# Reading an Acidic, Glutamine-Rich Site, One Mutation at a Time

The target is a thioredoxin family protein from a Chloroflexota bacterium, and the binder is a nanobody. The site poses a mixed chemical problem. Its helices and loops carry several acids (E6, E9, D60, D91, E93), along with polar side chains (S10, Q20, S22, Q92) and a few greasy spots (M12, A16, A19, L89). A binder has to satisfy the charges and polar groups while still finding something to pack against.

Nothing here was measured in a lab: the structures are computed, and so is every call of better or worse, which rests on how a structure prediction model judged the interface.

Target sequence: MAVTREQFESGMTYDAYKAQMSRNREQLEQNEKDVELKPADVKAFHDLPQPINVMTLAEDWCGDVVANLPVLGRLAQASNGKLNVRIHLRDQEPGSHIMDQHLNRGQFKSIPTLIFLDGNFRELGVWIERPDSVTKLREEKRQALYQQHPEWGDPSKPIAELPEEVRTQIQQATGAMRTETKPFANAEVVRELRELVERAIARQPV

Starting binder sequence: EVQLVESGGGVVQPGGSLRLSCVASRIDVEDTSMAWYRQTPGNQRDWLATIFRFSVTNYADSVKGRFTVSRDNAKNTVYLQMNSLRPEDTALYYCRDKNNDYWGQGTLVTVSS

Predicted structure:
Amino acid sequence: MAVTREQFESGMTYDAYKAQMSRNREQLEQNEKDVELKPADVKAFHDLPQPINVMTLAEDWCGDVVANLPVLGRLAQASNGKLNVRIHLRDQEPGSHIMDQHLNRGQFKSIPTLIFLDGNFRELGVWIERPDSVTKLREEKRQALYQQHPEWGDPSKPIAELPEEVRTQIQQATGAMRTETKPFANAEVVRELRELVERAIARQPV
Amino acid sequence: EVQLVESGGGVVQPGGSLRLSCVASRIDVEDTSMAWYRQTPGNQRDWLATIFRFSVTNYADSVKGRFTVSRDNAKNTVYLQMNSLRPEDTALYYCRDKNNDYWGQGTLVTVSS
């Protein structure tokens, strides 16, 4: 087994994780408030036939943790005890050892990493970082922003070499685009997590 | 090198109390997550409690309500207050620096009449 009951149980609850955050806590809590769950999504987790345990690897400096962990937090809250979340820091034991066993594409220590486990702590599935659909949409919108602003130059180039006024314009437009796309991003996380748990239920013996 | 020194173990009657200390050197206990474990002969070390940043704490179900982890940053020391001790609490008790993965040498607690 990659994750033991003791390793899972020694992790923080979602609320304890928030309490020990040294940065991005306010943004994470705002992102949590911004999550909109549909009744069908709530029902899918509330009505799980057996509880599912989610071992989570996270760090508070990571933008994807700040963006996506709140979706898991809201789903766990809505699940009425069916989705049990424990959070370990990626860079502390036992989280660092578990991260080494769940490398993204065998190479990257990507976070958040969500390890879904049954009641015997057998692995049901792993969700990593962010939805591909969100990455694709935001890259498309970023390219469109650059087409509207020829003075920004090549979108493949780092902005550090650009004049400060141009860098500020890019950062402001990119921030607005990320805010505009947040409802889609949250919905995609919910969809992917729901698909994972529904697939896991379909494969388990009754 | 990080050094962790546990103390405060001893023999105590069932229902009694002990306070264990873990004095750290070359780290600041405020800046790391510190944990307590115990081990009986022939068994793996069992996790008991962790203290995180801002004194956020977490406990194993077997000790919740009886044990309390705390720290004194001025003394660079982590404590485990153990109340309502039972014979099954007899073990070698270790503190652990979770950031650097260092362990102390342990302190023995014996709960016996």

Binder residues are numbered sequentially along the chain, not by an antibody numbering scheme.

In the starting model, the binder's CDR2 does much of the work. R53 forms a salt bridge with target D60 and hydrogen bonds with Q20 and S22, while F52, F54 and V56 pack around M12, A16, A19, Q20 and S22. N58 hydrogen-bonds to the backbone of S10 and G11. In CDR1, S33 hydrogen-bonds to Q92. In CDR3, R96, K98, N99 and D101 line up along Q92 and E93. Framework residue W47 sits on E6 and S10, with D46 close to E6. Each candidate below changes the baseline, meaning the best design so far.

## F54->L/N99->D/D101->R

Consider F54->L in CDR2 with N99->D and D101->R in CDR3, a combination predicted to worsen binding greatly. F54 had packed on target Q20 and S22; L54 kept only Q20. N99 had hydrogen-bonded to Q92, but D99 made little more than a glancing contact with D91. R101 found no lasting partner, although D101 had packed on E93. One likely contributor is the new negative charge at 99, placed near an acidic stretch of the target. The three mutations can't be separated, and the baseline stayed put.

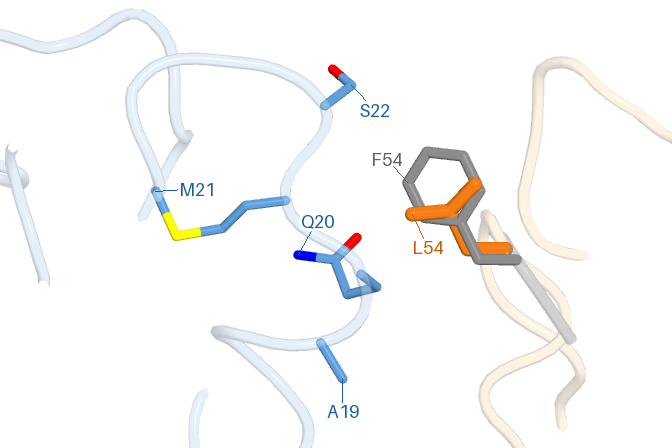
F54->L with the target's A19, Q20, M21 and S22; the old side chain is gray, the new one orange and the target blue. Here and below, any dashes link polar atoms that lie close in one sampled model; the discussion ignores those that don't recur across predictions.

## S33->I/N58->R

Predicted binding of the target after S33->I in CDR1 and N58->R in CDR2 deteriorated badly. The binder moved to a different pose, in which I33 packed on target Q169 and R58 reached E151. Gone were the hydrogen bonds from S33 to Q92 and from N58 to the backbone of S10 and G11. Arginine's positive charge may have favored the acid at E151, but which mutation drove the move is unknown. The baseline was unchanged.

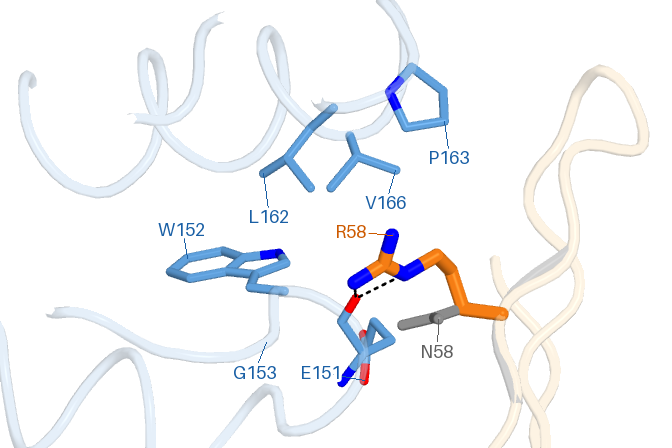
N58->R, with the old binder laid onto the new pose, near target residues E151, W152, G153, L162, P163 and V166.

## D101->Y

For D101->Y in CDR3, the predicted direction of binding was steeply downward. This was a single mutation, so the effect belongs to it alone. D101 packs on target E93 despite sharing its negative charge, and removing that clash might have been expected to help. Instead, the model no longer settled on a pose it trusted, so there are no reliable new contacts to read. The old contacts don't explain why aspartate matters here. The baseline carried on as before.

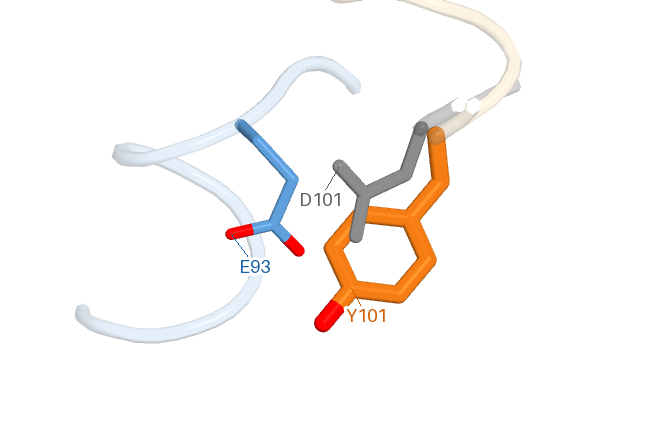
D101->Y laid onto the earlier design's pose, beside target E93.

## R53->K/F54->L/R96->L

Consider R53->K and F54->L in CDR2 with R96->L in CDR3: together they were predicted to weaken binding severely. K53 kept the salt bridge with target D60 and a hydrogen bond to S22, but lost arginine's contacts with Q20. L54 packed on Q20 and no longer on S22. L96 held nothing steadily, where R96 had packed on E93. Lysine can carry the charge, but its simpler end group probably can't serve as many polar partners as arginine's. No single mutation can be blamed, and the baseline remained.

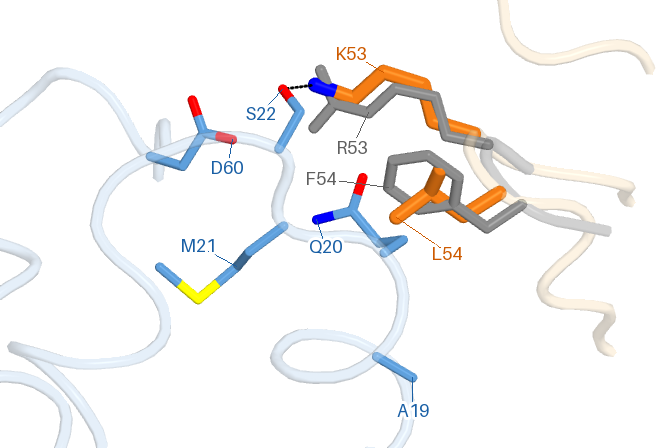
R53->K and F54->L with the target's A19, Q20, M21, S22 and D60.

## R53->V/F54->W

After R53->V and F54->W, neighbors in CDR2, predicted binding of the target fell heavily. R53 had linked D60, Q20 and S22 on the target, and F54 had packed beside it on Q20 and S22. With both replaced, the model offered no pose firm enough to interpret. Valine has no charge to offer D60, which is a plausible part of the loss; the larger tryptophan may have added to it. The baseline was kept.

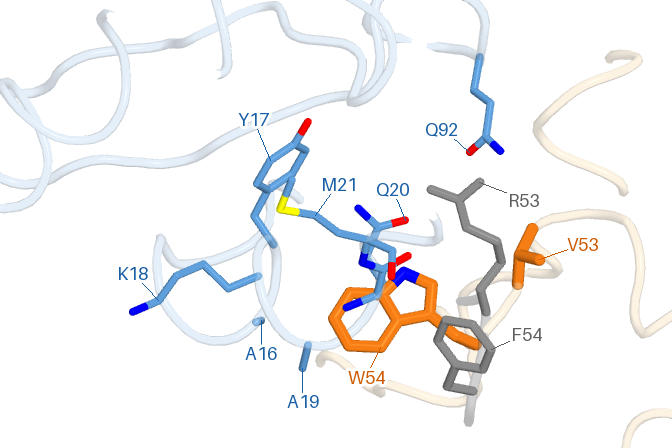
R53->V and F54->W laid onto the earlier design's pose, near target residues A16, Y17, K18, A19, Q20, M21 and Q92.

## F52->L/N58->P

F52->L/N58->P and binding to the target: the predicted direction was sharply downward. Both positions are in CDR2. F52 had packed on target M12 and Q20, and N58 had hydrogen-bonded to the backbone of S10 and G11. The altered binder had no dependable pose. Proline's side chain can't form hydrogen bonds, so asparagine's role was probably lost, though the change at 52 may matter just as much. The baseline didn't move.

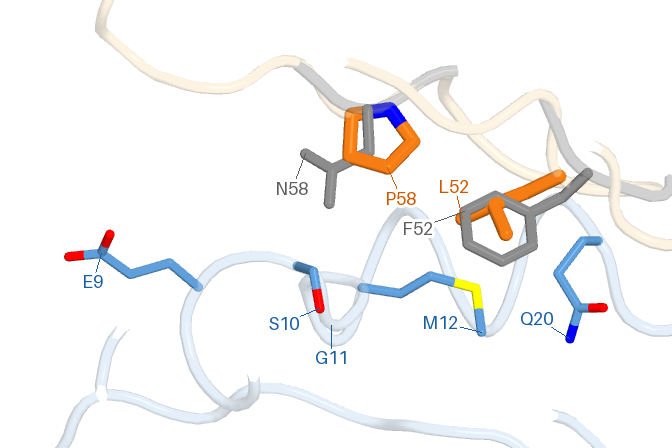
F52->L and N58->P laid onto the earlier design's pose, around target residues E9, S10, G11, M12 and Q20.

## T32->V/K98->Q

Consider T32->V in CDR1 with K98->Q in CDR3, a pair predicted to improve binding. Neither T32 nor V32 touched the target steadily. K98 had paired with target E93 backbone to backbone; Q98 kept that link and added side-chain hydrogen bonds to Q92 and to the backbone of E93. N58 also gained one to the backbone of E9. Glutamine's polar amide probably suits this polar edge, although the pair was never split. The candidate became the new baseline, carrying V32 and Q98 forward.

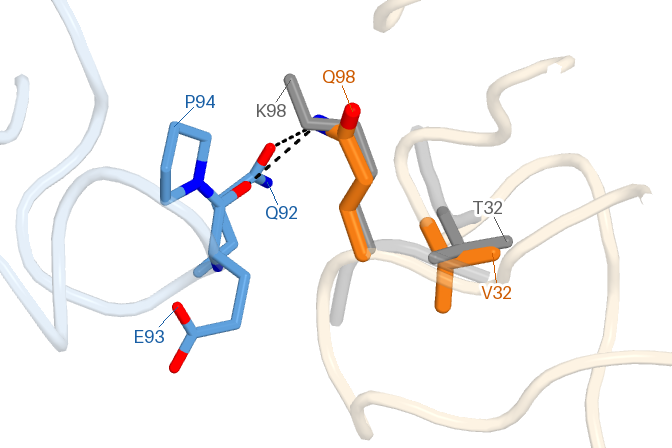
T32->V and K98->Q with the target's Q92, E93 and P94.

## F54->P/N99->A

With F54->P in CDR2 and N99->A in CDR3, binding of the target was predicted to deteriorate greatly. P54 only grazed A19, having replaced a phenylalanine that packed on Q20 and S22. A99 still packed on Q92 but could no longer hydrogen-bond to it through its side chain. R53, itself unchanged, lost its contacts with Q20, while S33 picked up a backbone hydrogen bond to Q92. Losing the aromatic ring at 54 may have loosened this part of CDR2. The baseline still held V32 and Q98.

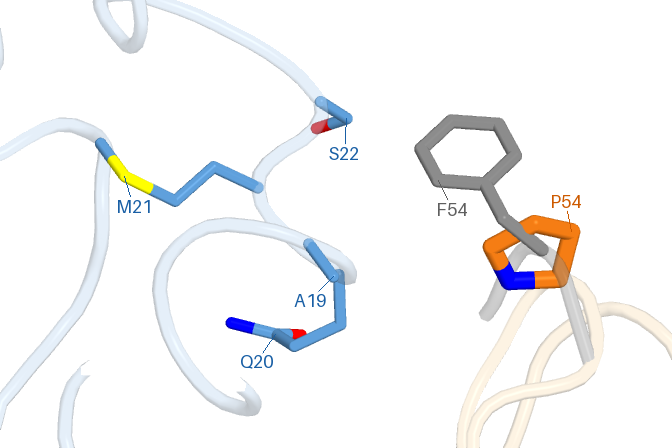
F54->P with the target's A19, Q20, M21 and S22.

## R53->K/F54->G/N99->D

The forecast for R53->K/F54->G in CDR2 with N99->D in CDR3 pointed steeply downward for binding to the target. In the baseline, these residues met D60, Q20 and S22 through R53, Q20 and S22 through F54, and Q92 through N99. The variant had no pose worth trusting, so its contacts can't be compared. Glycine has no side chain to pack, a likely handicap at 54, but all three changes are tangled together. The baseline stood.

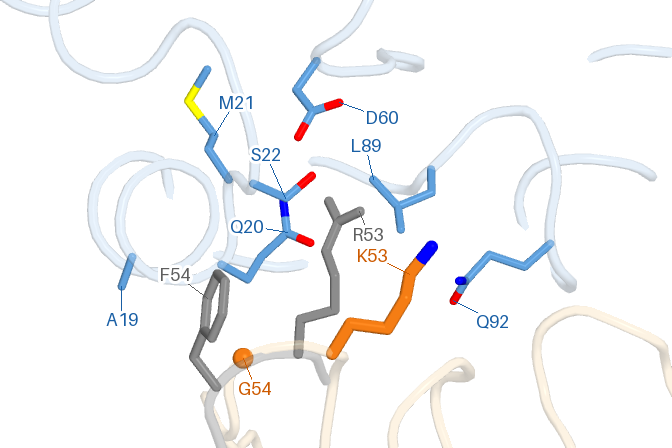
R53->K and F54->G laid onto the earlier design's pose, near target residues A19, Q20, M21, S22, D60, L89 and Q92.

## S33->P/F52->Y/R53->S

Consider S33->P in CDR1 with F52->Y and R53->S in CDR2, expected from the model to harm binding severely. S33 had hydrogen-bonded to target Q92, F52 had packed on M12, and R53 had held D60, Q20 and S22. No reliable pose emerged for the triple mutant. Serine is short and uncharged, so it could hardly replace arginine's salt bridge with D60. That says nothing about P33 or Y52 individually. The baseline was retained.

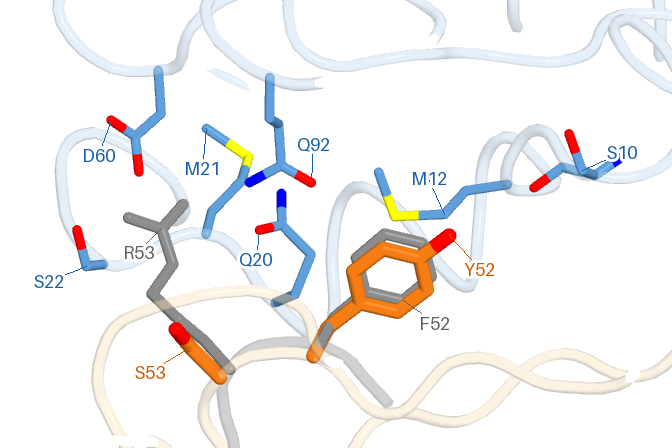
F52->Y and R53->S laid onto the earlier design's pose, near target residues S10, M12, Q20, M21, S22, D60 and Q92.

## S33->G

After S33->G alone in CDR1, the modelled binding of the target deteriorated, though less drastically than in the failures above. The side-chain hydrogen bond from S33 to Q92 gave way to one from the backbone of G33. Elsewhere, Q98 and N99 lost their hydrogen bonds to Q92, and R53 lost one to S22. Without serine's hydroxyl, the polar contacts around Q92 were probably less well supported. The baseline kept S33.

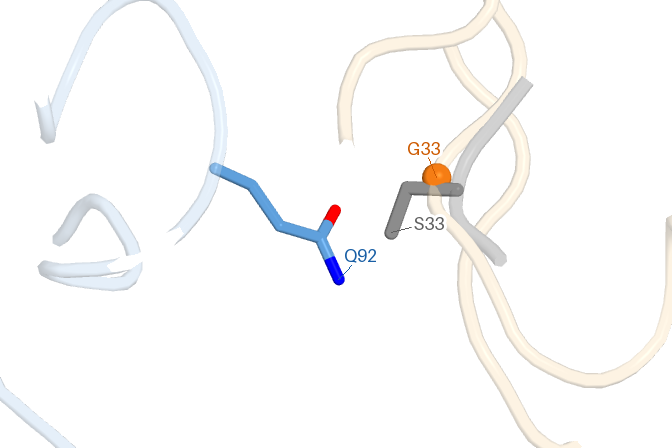
S33->G beside target Q92.

## F52->W/R53->A

F52->W/R53->A, two neighboring changes in CDR2: predicted binding to the target went sharply down. F52 had packed on M12, and R53 had reached D60, Q20 and S22. The model couldn't place the variant with any assurance. Alanine is too small and has no charge to engage D60, a reasonable partial explanation; whether the bulk of W52 also hurt can't be told from this pair. The baseline was unaltered.

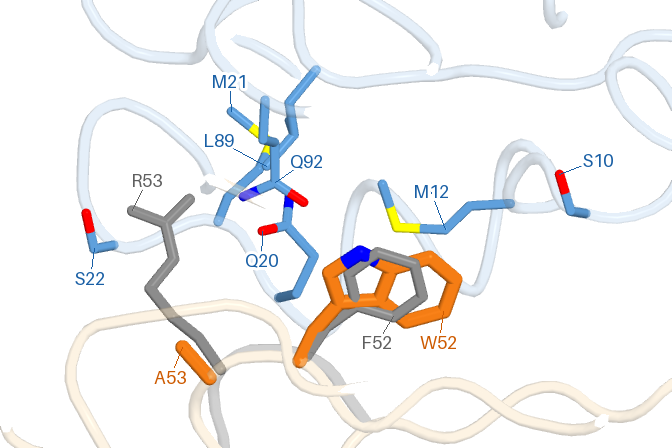
F52->W and R53->A laid onto the earlier design's pose, near target residues S10, M12, Q20, M21, S22, L89 and Q92.

## F52->Y

Consider F52->Y in CDR2, which on its own was predicted to strengthen binding. F52 had packed on target M12; Y52 packed on both M12 and Q20. The side chain of N58 gave up its hydrogen bond to the backbone of E9, evidently an affordable loss. Tyrosine keeps the aromatic ring and adds a polar hydroxyl, a sensible match for a spot that is part greasy and part polar. Y52 joined V32 and Q98 in the baseline.

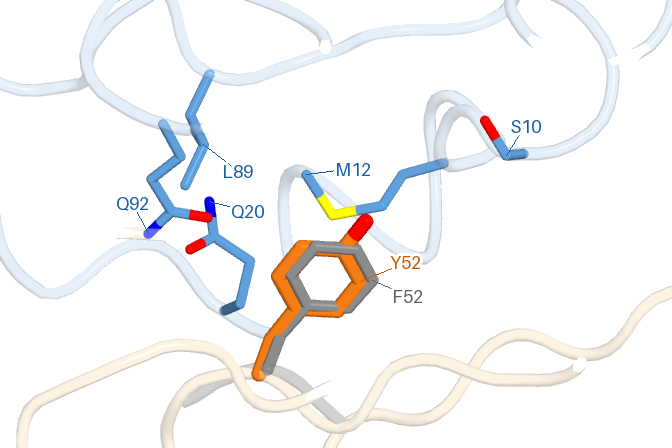
F52->Y with the target's S10, M12, Q20, L89 and Q92.

## S33->G/R96->Y/N99->R

With S33->G in CDR1 and R96->Y and N99->R in CDR3, predicted binding of the target improved. G33 hydrogen-bonded to Q92 through its backbone in place of the serine side chain. Y96 packed on E93, as R96 had, and R99 packed on Q92 without N99's hydrogen bond. Y52 gained packing on L89, while R53 lost some contact with Q20 and S22. A positive charge at 99 may suit the nearby acids, but the contacts don't settle which mutation helped. All three entered the baseline.

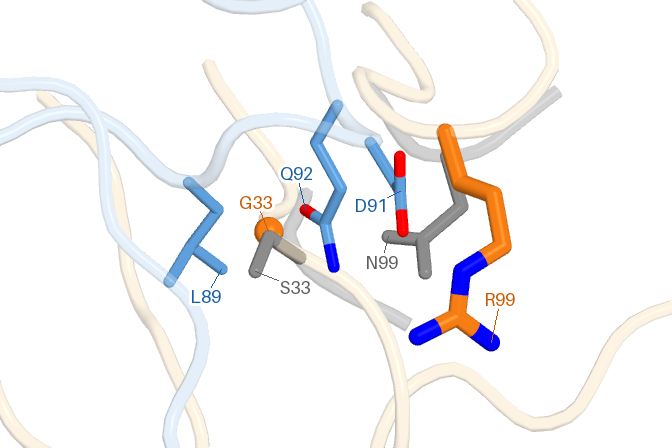
S33->G and N99->R with the target's L89, D91 and Q92.

## R53->Y

For R53->Y, a lone change in CDR2, the predicted direction of binding was strongly downward. R53 had been making a salt bridge with target D60, hydrogen bonds to the side chain and backbone of Q20, and packing on S22. Y53 left the model without a pose to rely on. Tyrosine is polar and aromatic but lacks the positive charge that D60 had been matched with, which probably counts against it. The baseline kept R53.

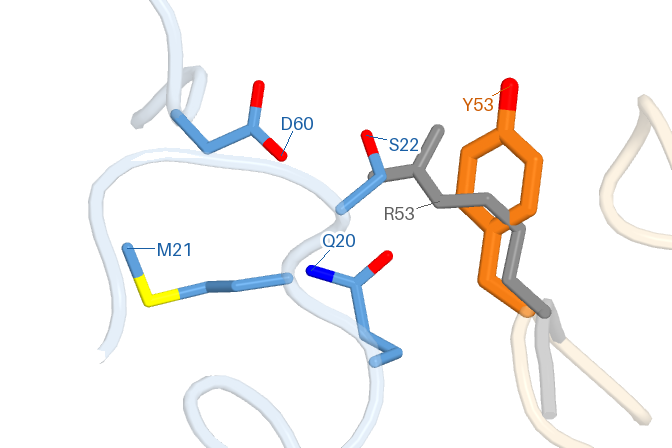
R53->Y laid onto the earlier design's pose, near target residues Q20, M21, S22 and D60.

## R53->S/Q98->E

Binding of the target after R53->S in CDR2 and Q98->E in CDR3 was predicted to deteriorate greatly. R53 had engaged D60, Q20 and S22, and Q98 had hydrogen-bonded to E93 through both backbone and side chain. No trustworthy pose came back. The swap removed a positive charge near D60 and put a negative one near E93, both likely unfavorable, though their shares are unknown. The baseline was left as it was.

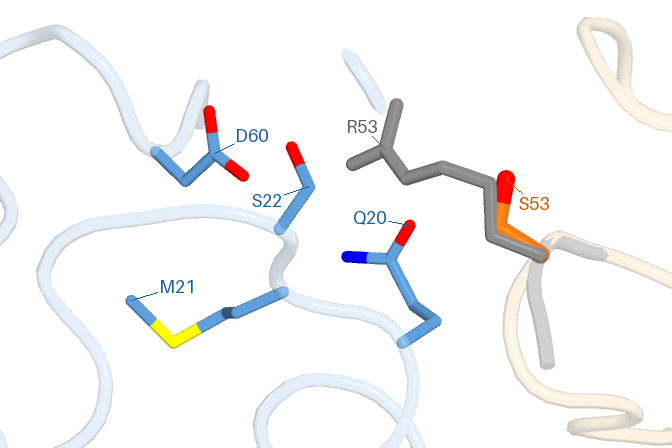
R53->S laid onto the earlier design's pose, near target residues Q20, M21, S22 and D60.

## The best design

The overall best was the candidate that brought in G33, Y96 and R99 on top of V32, Y52 and Q98. Its binding is predicted to be far better than the starting design's, with a confidently modelled interface.

Final binder sequence: EVQLVESGGGVVQPGGSLRLSCVASRIDVEDVGMAWYRQTPGNQRDWLATIYRFSVTNYADSVKGRFTVSRDNAKNTVYLQMNSLRPEDTALYYCYDQRNDYWGQGTLVTVSS

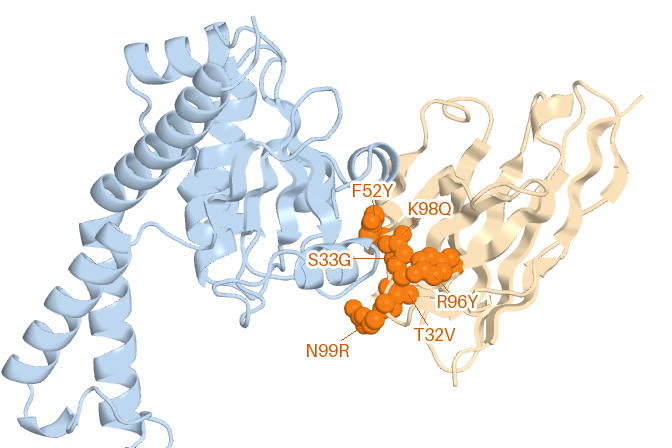
The whole final complex, with the target in pale blue, the binder in pale orange and the side chains that differ from the start as orange spheres.

## What this target wants from a binder

The predictions favor a CDR2 built around arginine at 53, facing D60, Q20 and S22. Every replacement there came with a large predicted loss, and tyrosine failed alone. Lysine was tried only alongside other changes, so its own cost is uncertain. At 52, an aromatic that is also polar looks best: tyrosine helped by itself, packing near M12 and Q20. Phenylalanine at 54 and asparagine at 58 are worth keeping, but their substitutes were never tested singly.

Along Q92 and E93, the predictions favor glutamine at 98 and aspartate at 101. The case for glutamine rests on a paired change, while tyrosine at 101 was clearly harmful for reasons the contacts don't reveal. Position 99 seems to tolerate arginine and dislike aspartate, and tyrosine suits 96, though only in combinations. Glycine at 33 depends on context: it hurt alone, yet belonged to the best design.

What to avoid, on this evidence, is giving up the positive charge at 53 or adding negative charge at 98 or 99, near the target's acids. W47 and V56 also contribute contacts, but they were never varied, so their importance remains untested.